Tuning a nanobody against an acyl carrier protein

The starting design is a nanobody that sits against a largely helical, acidic face of acyl carrier protein from Nakaseomyces, touching it mainly through its CDR2 and CDR3 loops. All structures here, and all verdicts on whether binding rises, falls or holds, come from computation rather than measurement.

Target: MFSRLVPRLATRALIPSTVIARPMLVTPMLMRQYSVKSKDEISQKLIEVVKNFVKGESSQNVTADSKFHKDLGLDSLDTVELIVSIEEEFDTEIPDDVADRLTSIRETIDYLASQKN

Starting design: QVQLVESGGGLVQPGGSLRLSCAASGSDISESNNGWYRQAPGKQRELVAHIVSSYRIIYADSVKGRFTISRDNAKNTVYLQMNSLKPEDTAVYYCNERQFIRLGYGGYGGILYESWGQGTQVTVSS

Computed backbone of the complex, before any changes:
């Protein structure tokens, strides 16, 4: 076995005994076959990423206009972790000065749409 | 199992410097998010600095420009360099490690693994 991930819902970790290695196959990217070509596609995908990130009560209110702190209760560490997750999901890089000013899903959609090439 | 051991706390005069160390075992800090929190008496624990990825770092506004977080992957150790210390920096400083592992490709949930050290006292007084 080449991955030892033991996934559980996000919770306060007590003593993790394993660390998952990255998938050893590059095929996961190919299986997705994602082409992020429109704001609608970006919006749908981004909302899904954020819903999975926030889990629980906050995930029920995730919309394209949700603000990370005000509406979703994310603090600054949460927001940076979310941005890293977004970079991974969209296979892109968000510069620090942009990341610092992204405060909502809408702003992130607009940024990602402006960066697709 | 992950273990985090802090060291380097102590008593220092205002304007002075300290360097905290957090030695990790049972995890690879190059693959996790590591940082520092602090808790003053009667207050809630608050974020001080955190490394989120190989290049993203967060600082609390109150410490920006004075504190620097870094890591040495070969020693599996995270550092907090604290300069220009003020009495309001007096607190117990805790090392923290977080790893958020996504479930599958589409992100249908995740697992947050989080570990804390025992804390090291920093006292800034004249």
């Amino acid at each position: 076995m080449f991955s030892r991930l033991v996934p559980r819902l996000a919770t306060r970790a007590l003593i993790p005994s394993t660390v998952i290695a990255r998938p050893m196959l590059v095929t996961p990217m190919l299986m997705r076959q994602y082409s992020v070509k429109s704001k609608d596609e970006i919006s749908q995908k981004l909302i899904e990423v954020v819903k999975n990130f926030v889990k629980g009560e906050s995930s029920q209110n995730v919309t394209a206009d949700s603000k990370f702190h005000k509406d979703l209760g994310l603090d600054s560490l949460d927001t940076v972790e979310l941005i890293v997750s977004i970079e991974e999901e969209f296979d892109t890089e968000i510069p620090d000065d942009v990341a610092d000013r992204l405060t909502s899903i809408r702003e992130t959609i607009d940024y990602l749409a402006s960066q697709k090439n | 199992q992950v273990q985090l051991v802090e060291s380097g706390g102590g008593l220092v005069q205002p304007g002075g410097s300290l360097r905290l160390s957090c030695a990790a075992s049972g995890s690879d800090i190059s693959e996790s998010n590591n940082g520092w929190y602090r808790q003053a008496p009667g207050k809630q624990r608050e974020l001080v600095a955190h490394i989120v990825s190989s290049y993203r770092i967060i600082y609390a506004d109150s410490v920006k420009g004075r504190f620097t977080i870094s890591r040495d992957n070969a020693k599996n150790t995270v550092y907090l360099q604290m300069n220009s210390l003020k009495p309001e920096d007096t607190a117990v400083y805790y090392c923290n490690e977080r790893q958020f592992i996504r479930l599958g490709y589409g992100g249908y949930g995740g697992i947050l693994y989080e570990s804390w050290g025992q804390g090291t006292q920093v006292t800034v007084s004249s």

Numbering runs sequentially along each chain, with no antibody scheme. In CDR1, N33 hydrogen-bonds to target E81. In CDR2, H50, V52 and I58 cover a patch around target L77 and V80, while Y55 and R56 reach target E87. In CDR3, R98 and R102 pair with acidic side chains, and F100 rests on target F53. Each mutant is made from the working design, the best so far, and compared with it.

True or false: does Y55R/G106E/L112P strengthen binding? Y55 hydrogen-bonds to target E87, while G106 and L112 have no lasting contacts.

Result: False; predicted binding is essentially unchanged, and the working design stays. The mutant cannot be placed reliably, so whether arginine takes over the link to E87 is unknown.

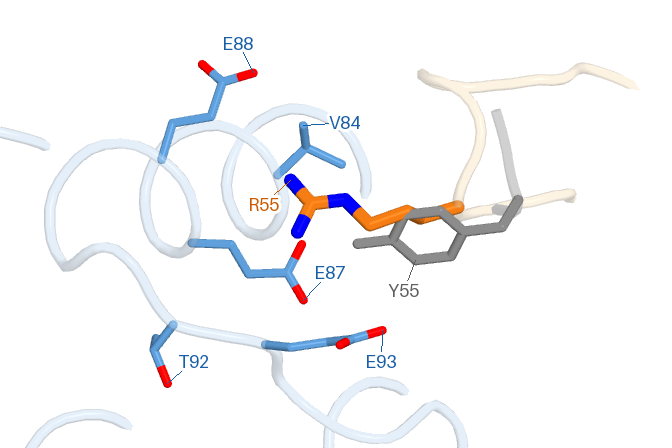
Y55R near target V84, E87 and E88, with the old side chain gray, the new one orange and target residues blue. Dashes in these pictures mark polar contacts in a single prediction; a bond that most other predictions lack is treated as absent in the text.

How does V52I/G109D/G110A compare in affinity? V52 lies against target V80 and E81, G109 grazes target N52, and G110 has no stable partner.

Result: It is predicted to match the working design closely and is not kept. In a shifted pose, I52 also reaches target L77, and D109 brushes target N52 and K55. The patch seems to have room for a larger side chain, without evident benefit.

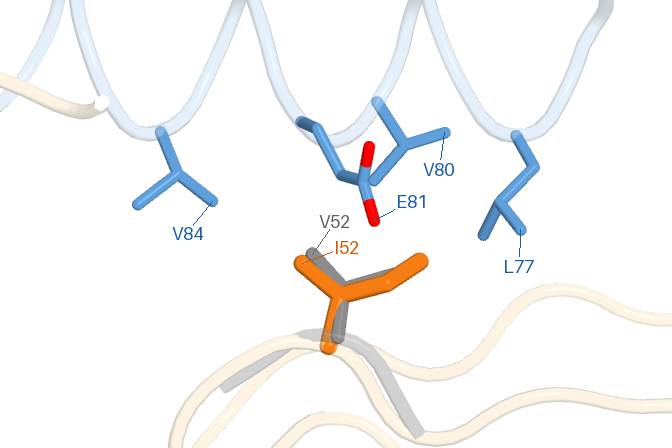
V52I beside target L77, V80, E81 and V84, with the old binder overlaid on the new pose.

Is Y113H bad news for binding? Y113, in CDR3, has no regular contact with the target.

Result: No, the prediction is neither good nor bad, and the change is dropped. H113 makes no lasting contact either. As the binder moves, R98 trades target E81 for D75, R102 loses target E89, and F100 and G110 gain contacts, so gains and losses may cancel.

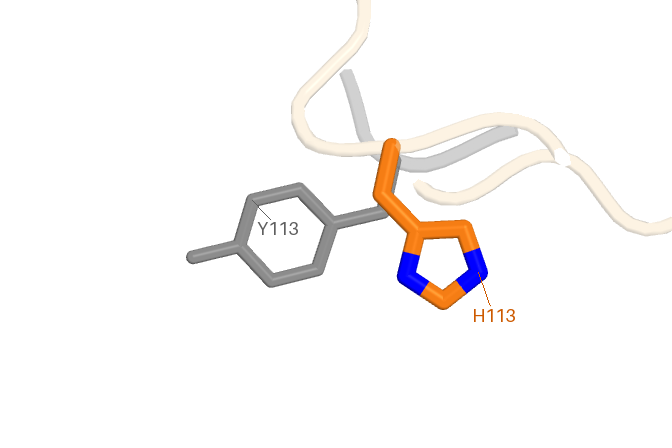
Y113H, with the old binder overlaid on the new pose and no target residue close enough to draw.

True or false: does Y55P/R56L/Y105E improve binding? Y55 bonds to target E87, and Y105 is unengaged. R56 lies on target V80, forms salt bridges with E87 and D96, and hydrogen-bonds to the backbone of I94.

Result: False; predicted binding gets weaker, with no dependable pose. Leucine cannot supply arginine's charge or hydrogen bonds, a plausible cause, though proline may also distort CDR2.

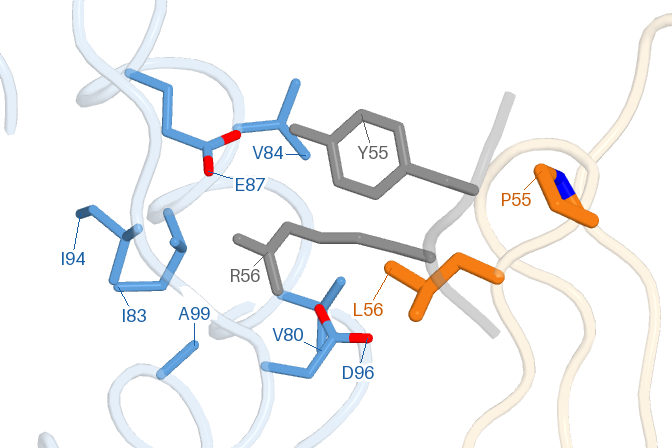
R56L and Y55P near target V80, E87, I94 and D96.

How does R98V measure up? R98 leans on target L77 and forms salt bridges with D78 and E81.

Result: It falls short in predicted affinity, and its placement is uncertain. This lone change shows that R98 matters, probably because valine is too short and lacks the charge to pair with those acids.

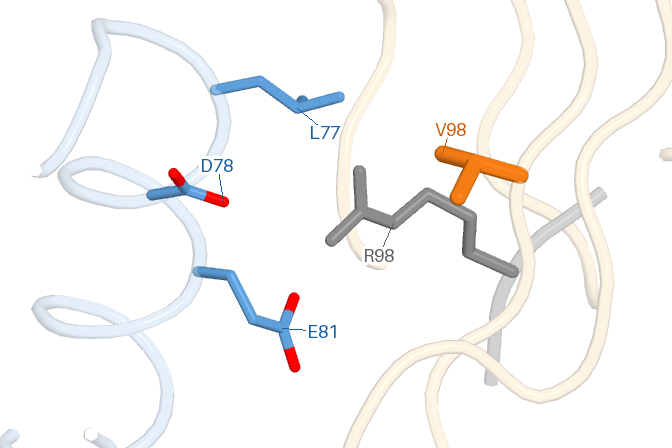
R98V beside target L77, D78 and E81.

Is S53A/Y55D/I111Y/E114I bad news? S53 just brushes target V84, Y55 bonds to target E87, and the other two hold no steady contacts.

Result: Yes, binding is predicted to weaken, and no clear pose emerges. Aspartate at 55 could repel target E87, but the changes cannot be separated.

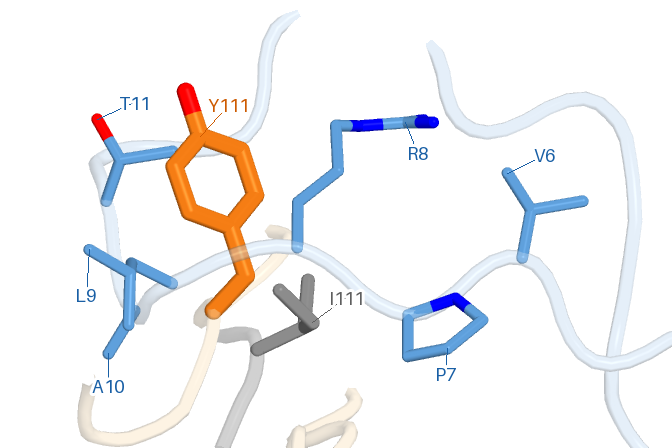
I111Y near target R8, L9 and A10, with the mutant overlaid on the earlier pose.

True or false: does R98L/G107Q/I111V/Y113F tighten binding? Of these residues, only R98 consistently engages the target, at L77, D78 and E81.

Result: False; modelled binding gets weaker, without a trustworthy pose. As with valine, leucine could suit target L77 but cannot form salt bridges, which may be explanation enough.

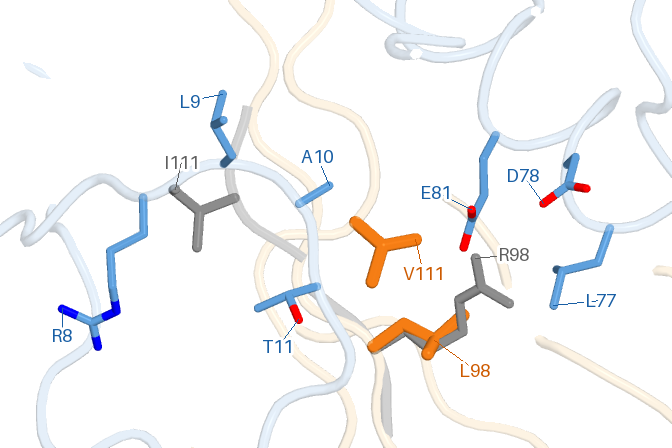
R98L and I111V with target L77, D78, E81 and R8 to T11, the mutant overlaid on the earlier pose.

How does Y105M compare? Y105 sits in CDR3 without a stable target partner.

Result: Its computed affinity is about level, so it is set aside. Methionine finds no partner either, although the binder moves and S53 settles against target V84. This side chain appears to contribute little here.

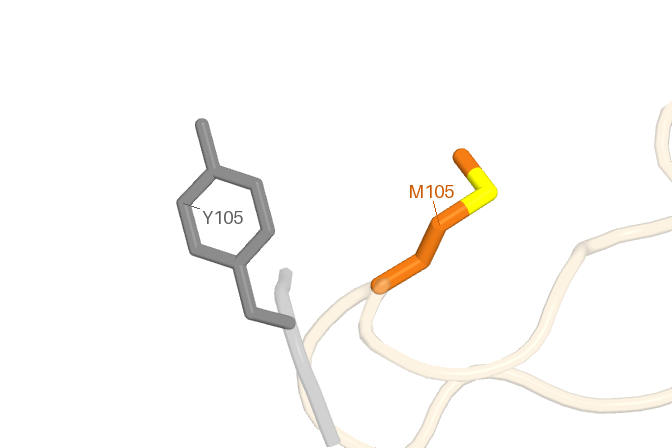
Y105M, with the old binder overlaid on the new pose and no target residue within drawing range.

Is N34H/G110Q/L112A bad news? None of these CDR1 and CDR3 residues keeps hold of the target.

Result: No, predicted binding stays about the same, as does the working design. The binder repositions, with Q110 meeting target K55 and F100 meeting target E81, while R102 loses its salt bridge to target E89. The exchange appears roughly even.

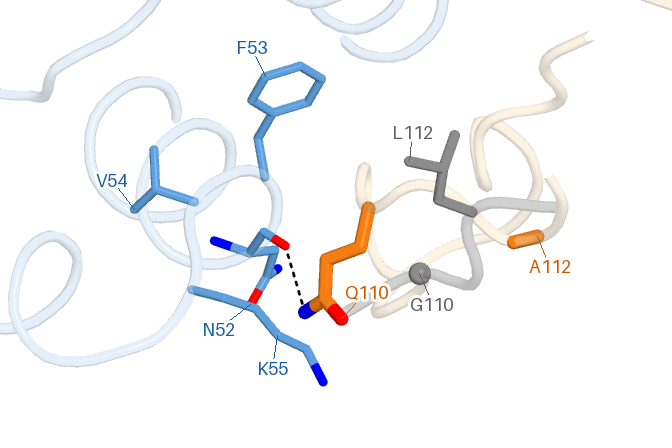
G110Q and L112A near target N52, F53 and K55, with the old binder overlaid on the new pose.

True or false: does N33G/H50F/R102L/Y113L strengthen binding? N33 bonds to target E81, H50 rests on target L77, R102 pairs with target E89, and Y113 is free.

Result: False; binding is expected to weaken, and the pose is unresolved. Removing polar partners for E81 and E89 may contribute, though other mutants lost the E89 bridge without a net cost.

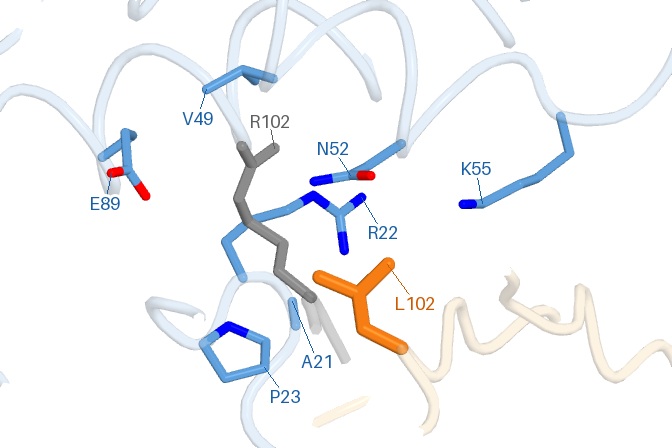
R102L near target N52, K55 and E89.

How does F100H compare? F100, in CDR3, lies against target F53.

Result: It far outperforms the working design in predicted affinity and replaces it. H100 keeps the F53 contact while also touching and hydrogen-bonding to target E81. The pose adjusts, R98 lies against E81, and R102 releases target E89. Histidine probably suits this spot because it offers both a flat ring for the aromatic neighbor and a hydrogen-bond donor for the acidic one.

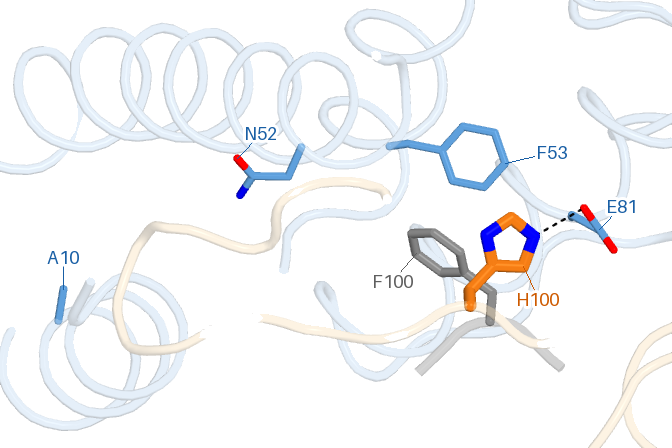
F100H beside target N52, F53 and E81.

Is N33T/R56V/G106K bad news? N33 bonds to target E81, R56 engages target V80, E87, I94 and D96, and G106 has no fixed partner.

Result: Yes, predicted binding is far weaker, with no credible pose. Losing R56's salt bridges is again a likely cause, though the change at N33 may share the blame.

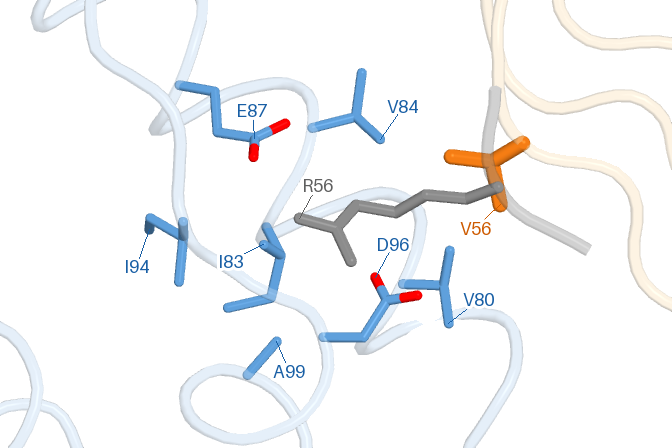
R56V near target V80, E87, I94 and D96.

True or false: does N33I/R56K/H100L/Y108F improve binding? N33 and H100 bond to target E81, H100 also meets target F53, R56 bridges target E87 and D96, and Y108 rests on target N52.

Result: False; computed binding is much weaker, and the mutant cannot be placed with confidence. Neither isoleucine nor leucine can bond to E81 through its side chain. Lysine keeps the charge at 56 but may not reproduce arginine's spread of hydrogen bonds.

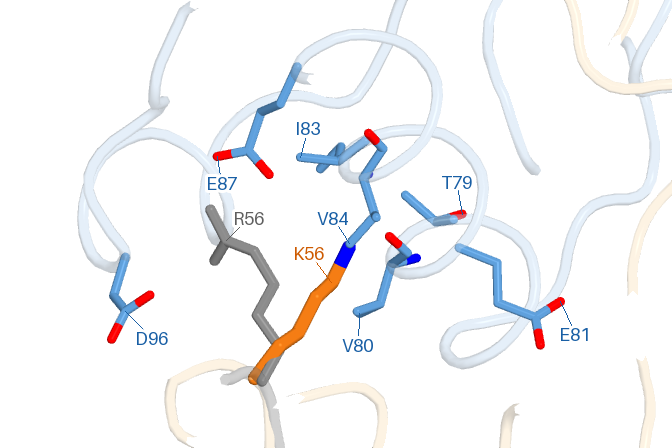
R56K near target V80, E87 and D96, with the mutant overlaid on the earlier pose.

How does Y108F/L112A/Y113W compare? Y108 lies on target N52, while the other two have no lasting contacts.

Result: It outperforms the working design in predicted affinity and is carried forward. F108 nestles against target F53, V84, S85 and E88, its backbone hydrogen-bonding to S85. L103 gains target N52 and the G107 backbone bonds to target E88, while I58 leaves target L77 and R98 lies less closely on target E81. A112 and W113 remain unengaged. Losing the hydroxyl may let the ring enter this partly hydrophobic site, so the previous mutant's loss probably came from its other changes, but Y108F is never tested alone.

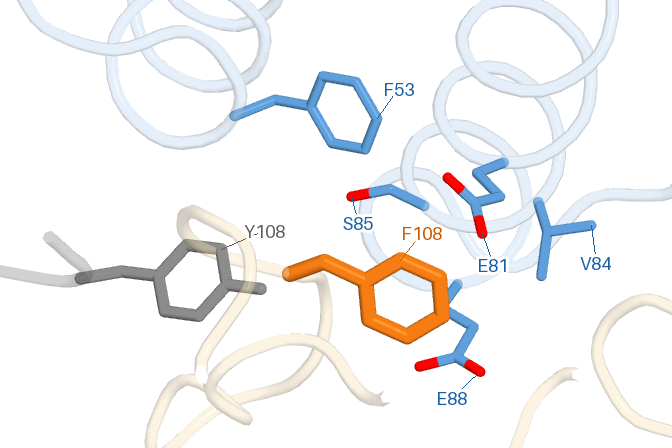
Y108F among target F53, V84, S85 and E88, with the old binder overlaid on the new pose.

Is S53R/Y55D/G107A/G109I bad news? S53 and Y55 now rest on target V84, Y55 and the G107 backbone bond to target E87 and E88 respectively, and G109 skims target N52 and F53.

Result: Yes, predicted binding drops sharply, and no reliable pose is found. Aspartate again risks repelling E87, and replacing the glycines flanking F108 may hinder the loop's bend.

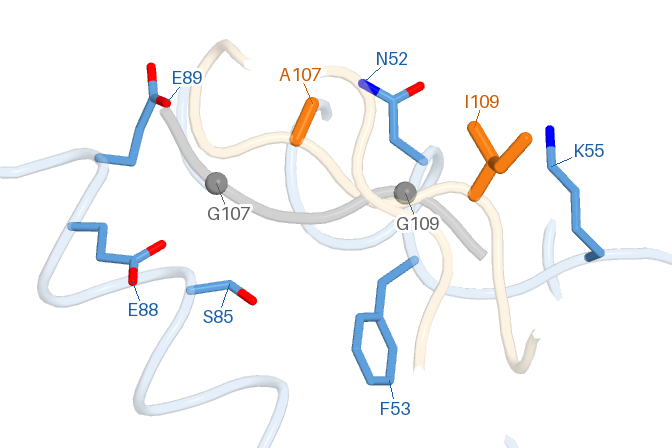
G109I and G107A near target N52, F53, S85 and E88.

True or false: does Q99R/L103T/Y105G/G110P strengthen binding? L103 rests on target N52, G110 grazes target N52 and F53, and Q99 and Y105 have no steady partners.

Result: True, predicted binding improves, and the changes are kept. T103 hydrogen-bonds to target E89, as does the G107 backbone, which leaves E88. F108 exchanges target E88 for E81, and S53 loses target V84. G105 and P110 touch the target only lightly, and R99 makes no lasting contact. The new bonds may secure CDR3 and proline may stiffen it, but no single change can take the credit.

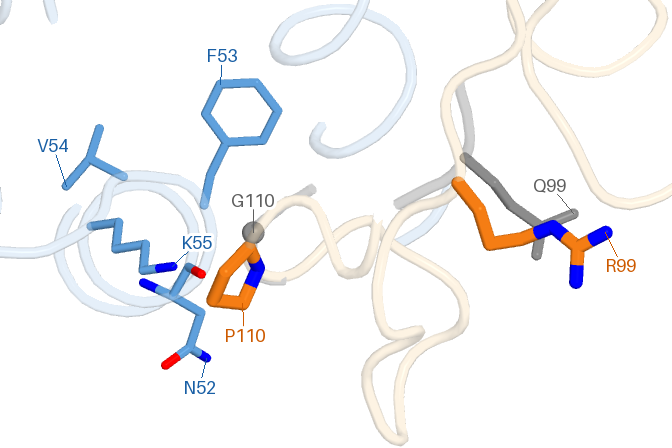
G110P and Q99R near target N52, F53 and K55.

This mutant is the best overall, with a confidently modelled interface and far better predicted binding than the start. It carries Q99R/F100H/L103T/Y105G/Y108F/G110P/L112A/Y113W, all in CDR3.

Final design: QVQLVESGGGLVQPGGSLRLSCAASGSDISESNNGWYRQAPGKQRELVAHIVSSYRIIYADSVKGRFTISRDNAKNTVYLQMNSLKPEDTAVYYCNERRHIRTGGGGFGPIAWESWGQGTQVTVSS

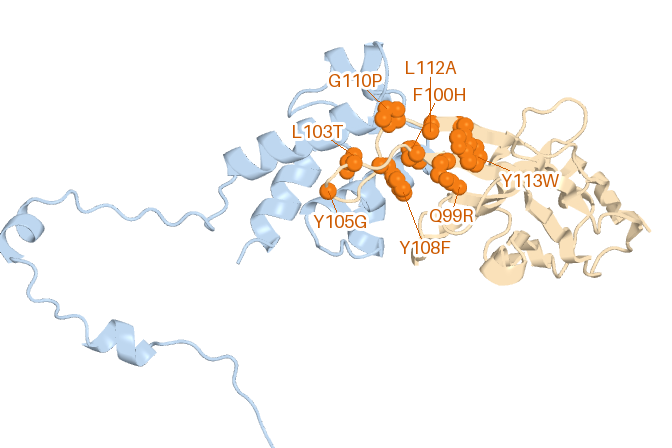
The final complex, with the target pale blue, the binder pale orange and side chains that differ from the start as orange spheres.

The predictions favor a binder that meets this target's acids with positive charges and hydrogen-bond donors while covering the hydrophobic spots between them. The clearest preferences, each tested alone, are arginine at 98 for target D78 and E81, and histidine at 100 for target F53 and E81. Support from combined changes points to arginine at 56 for target E87 and D96, phenylalanine at 108 for target F53 and V84, and donors at N33, T103 and the G107 backbone for target E81 and E89. H50, V52 and I58 cover the patch around target L77 and V80.

The predictions argue against aliphatic replacements at 98 and, less directly, at 33, 56 and 100. Aspartate at 55 also looks best avoided, although arginine there appears tolerated.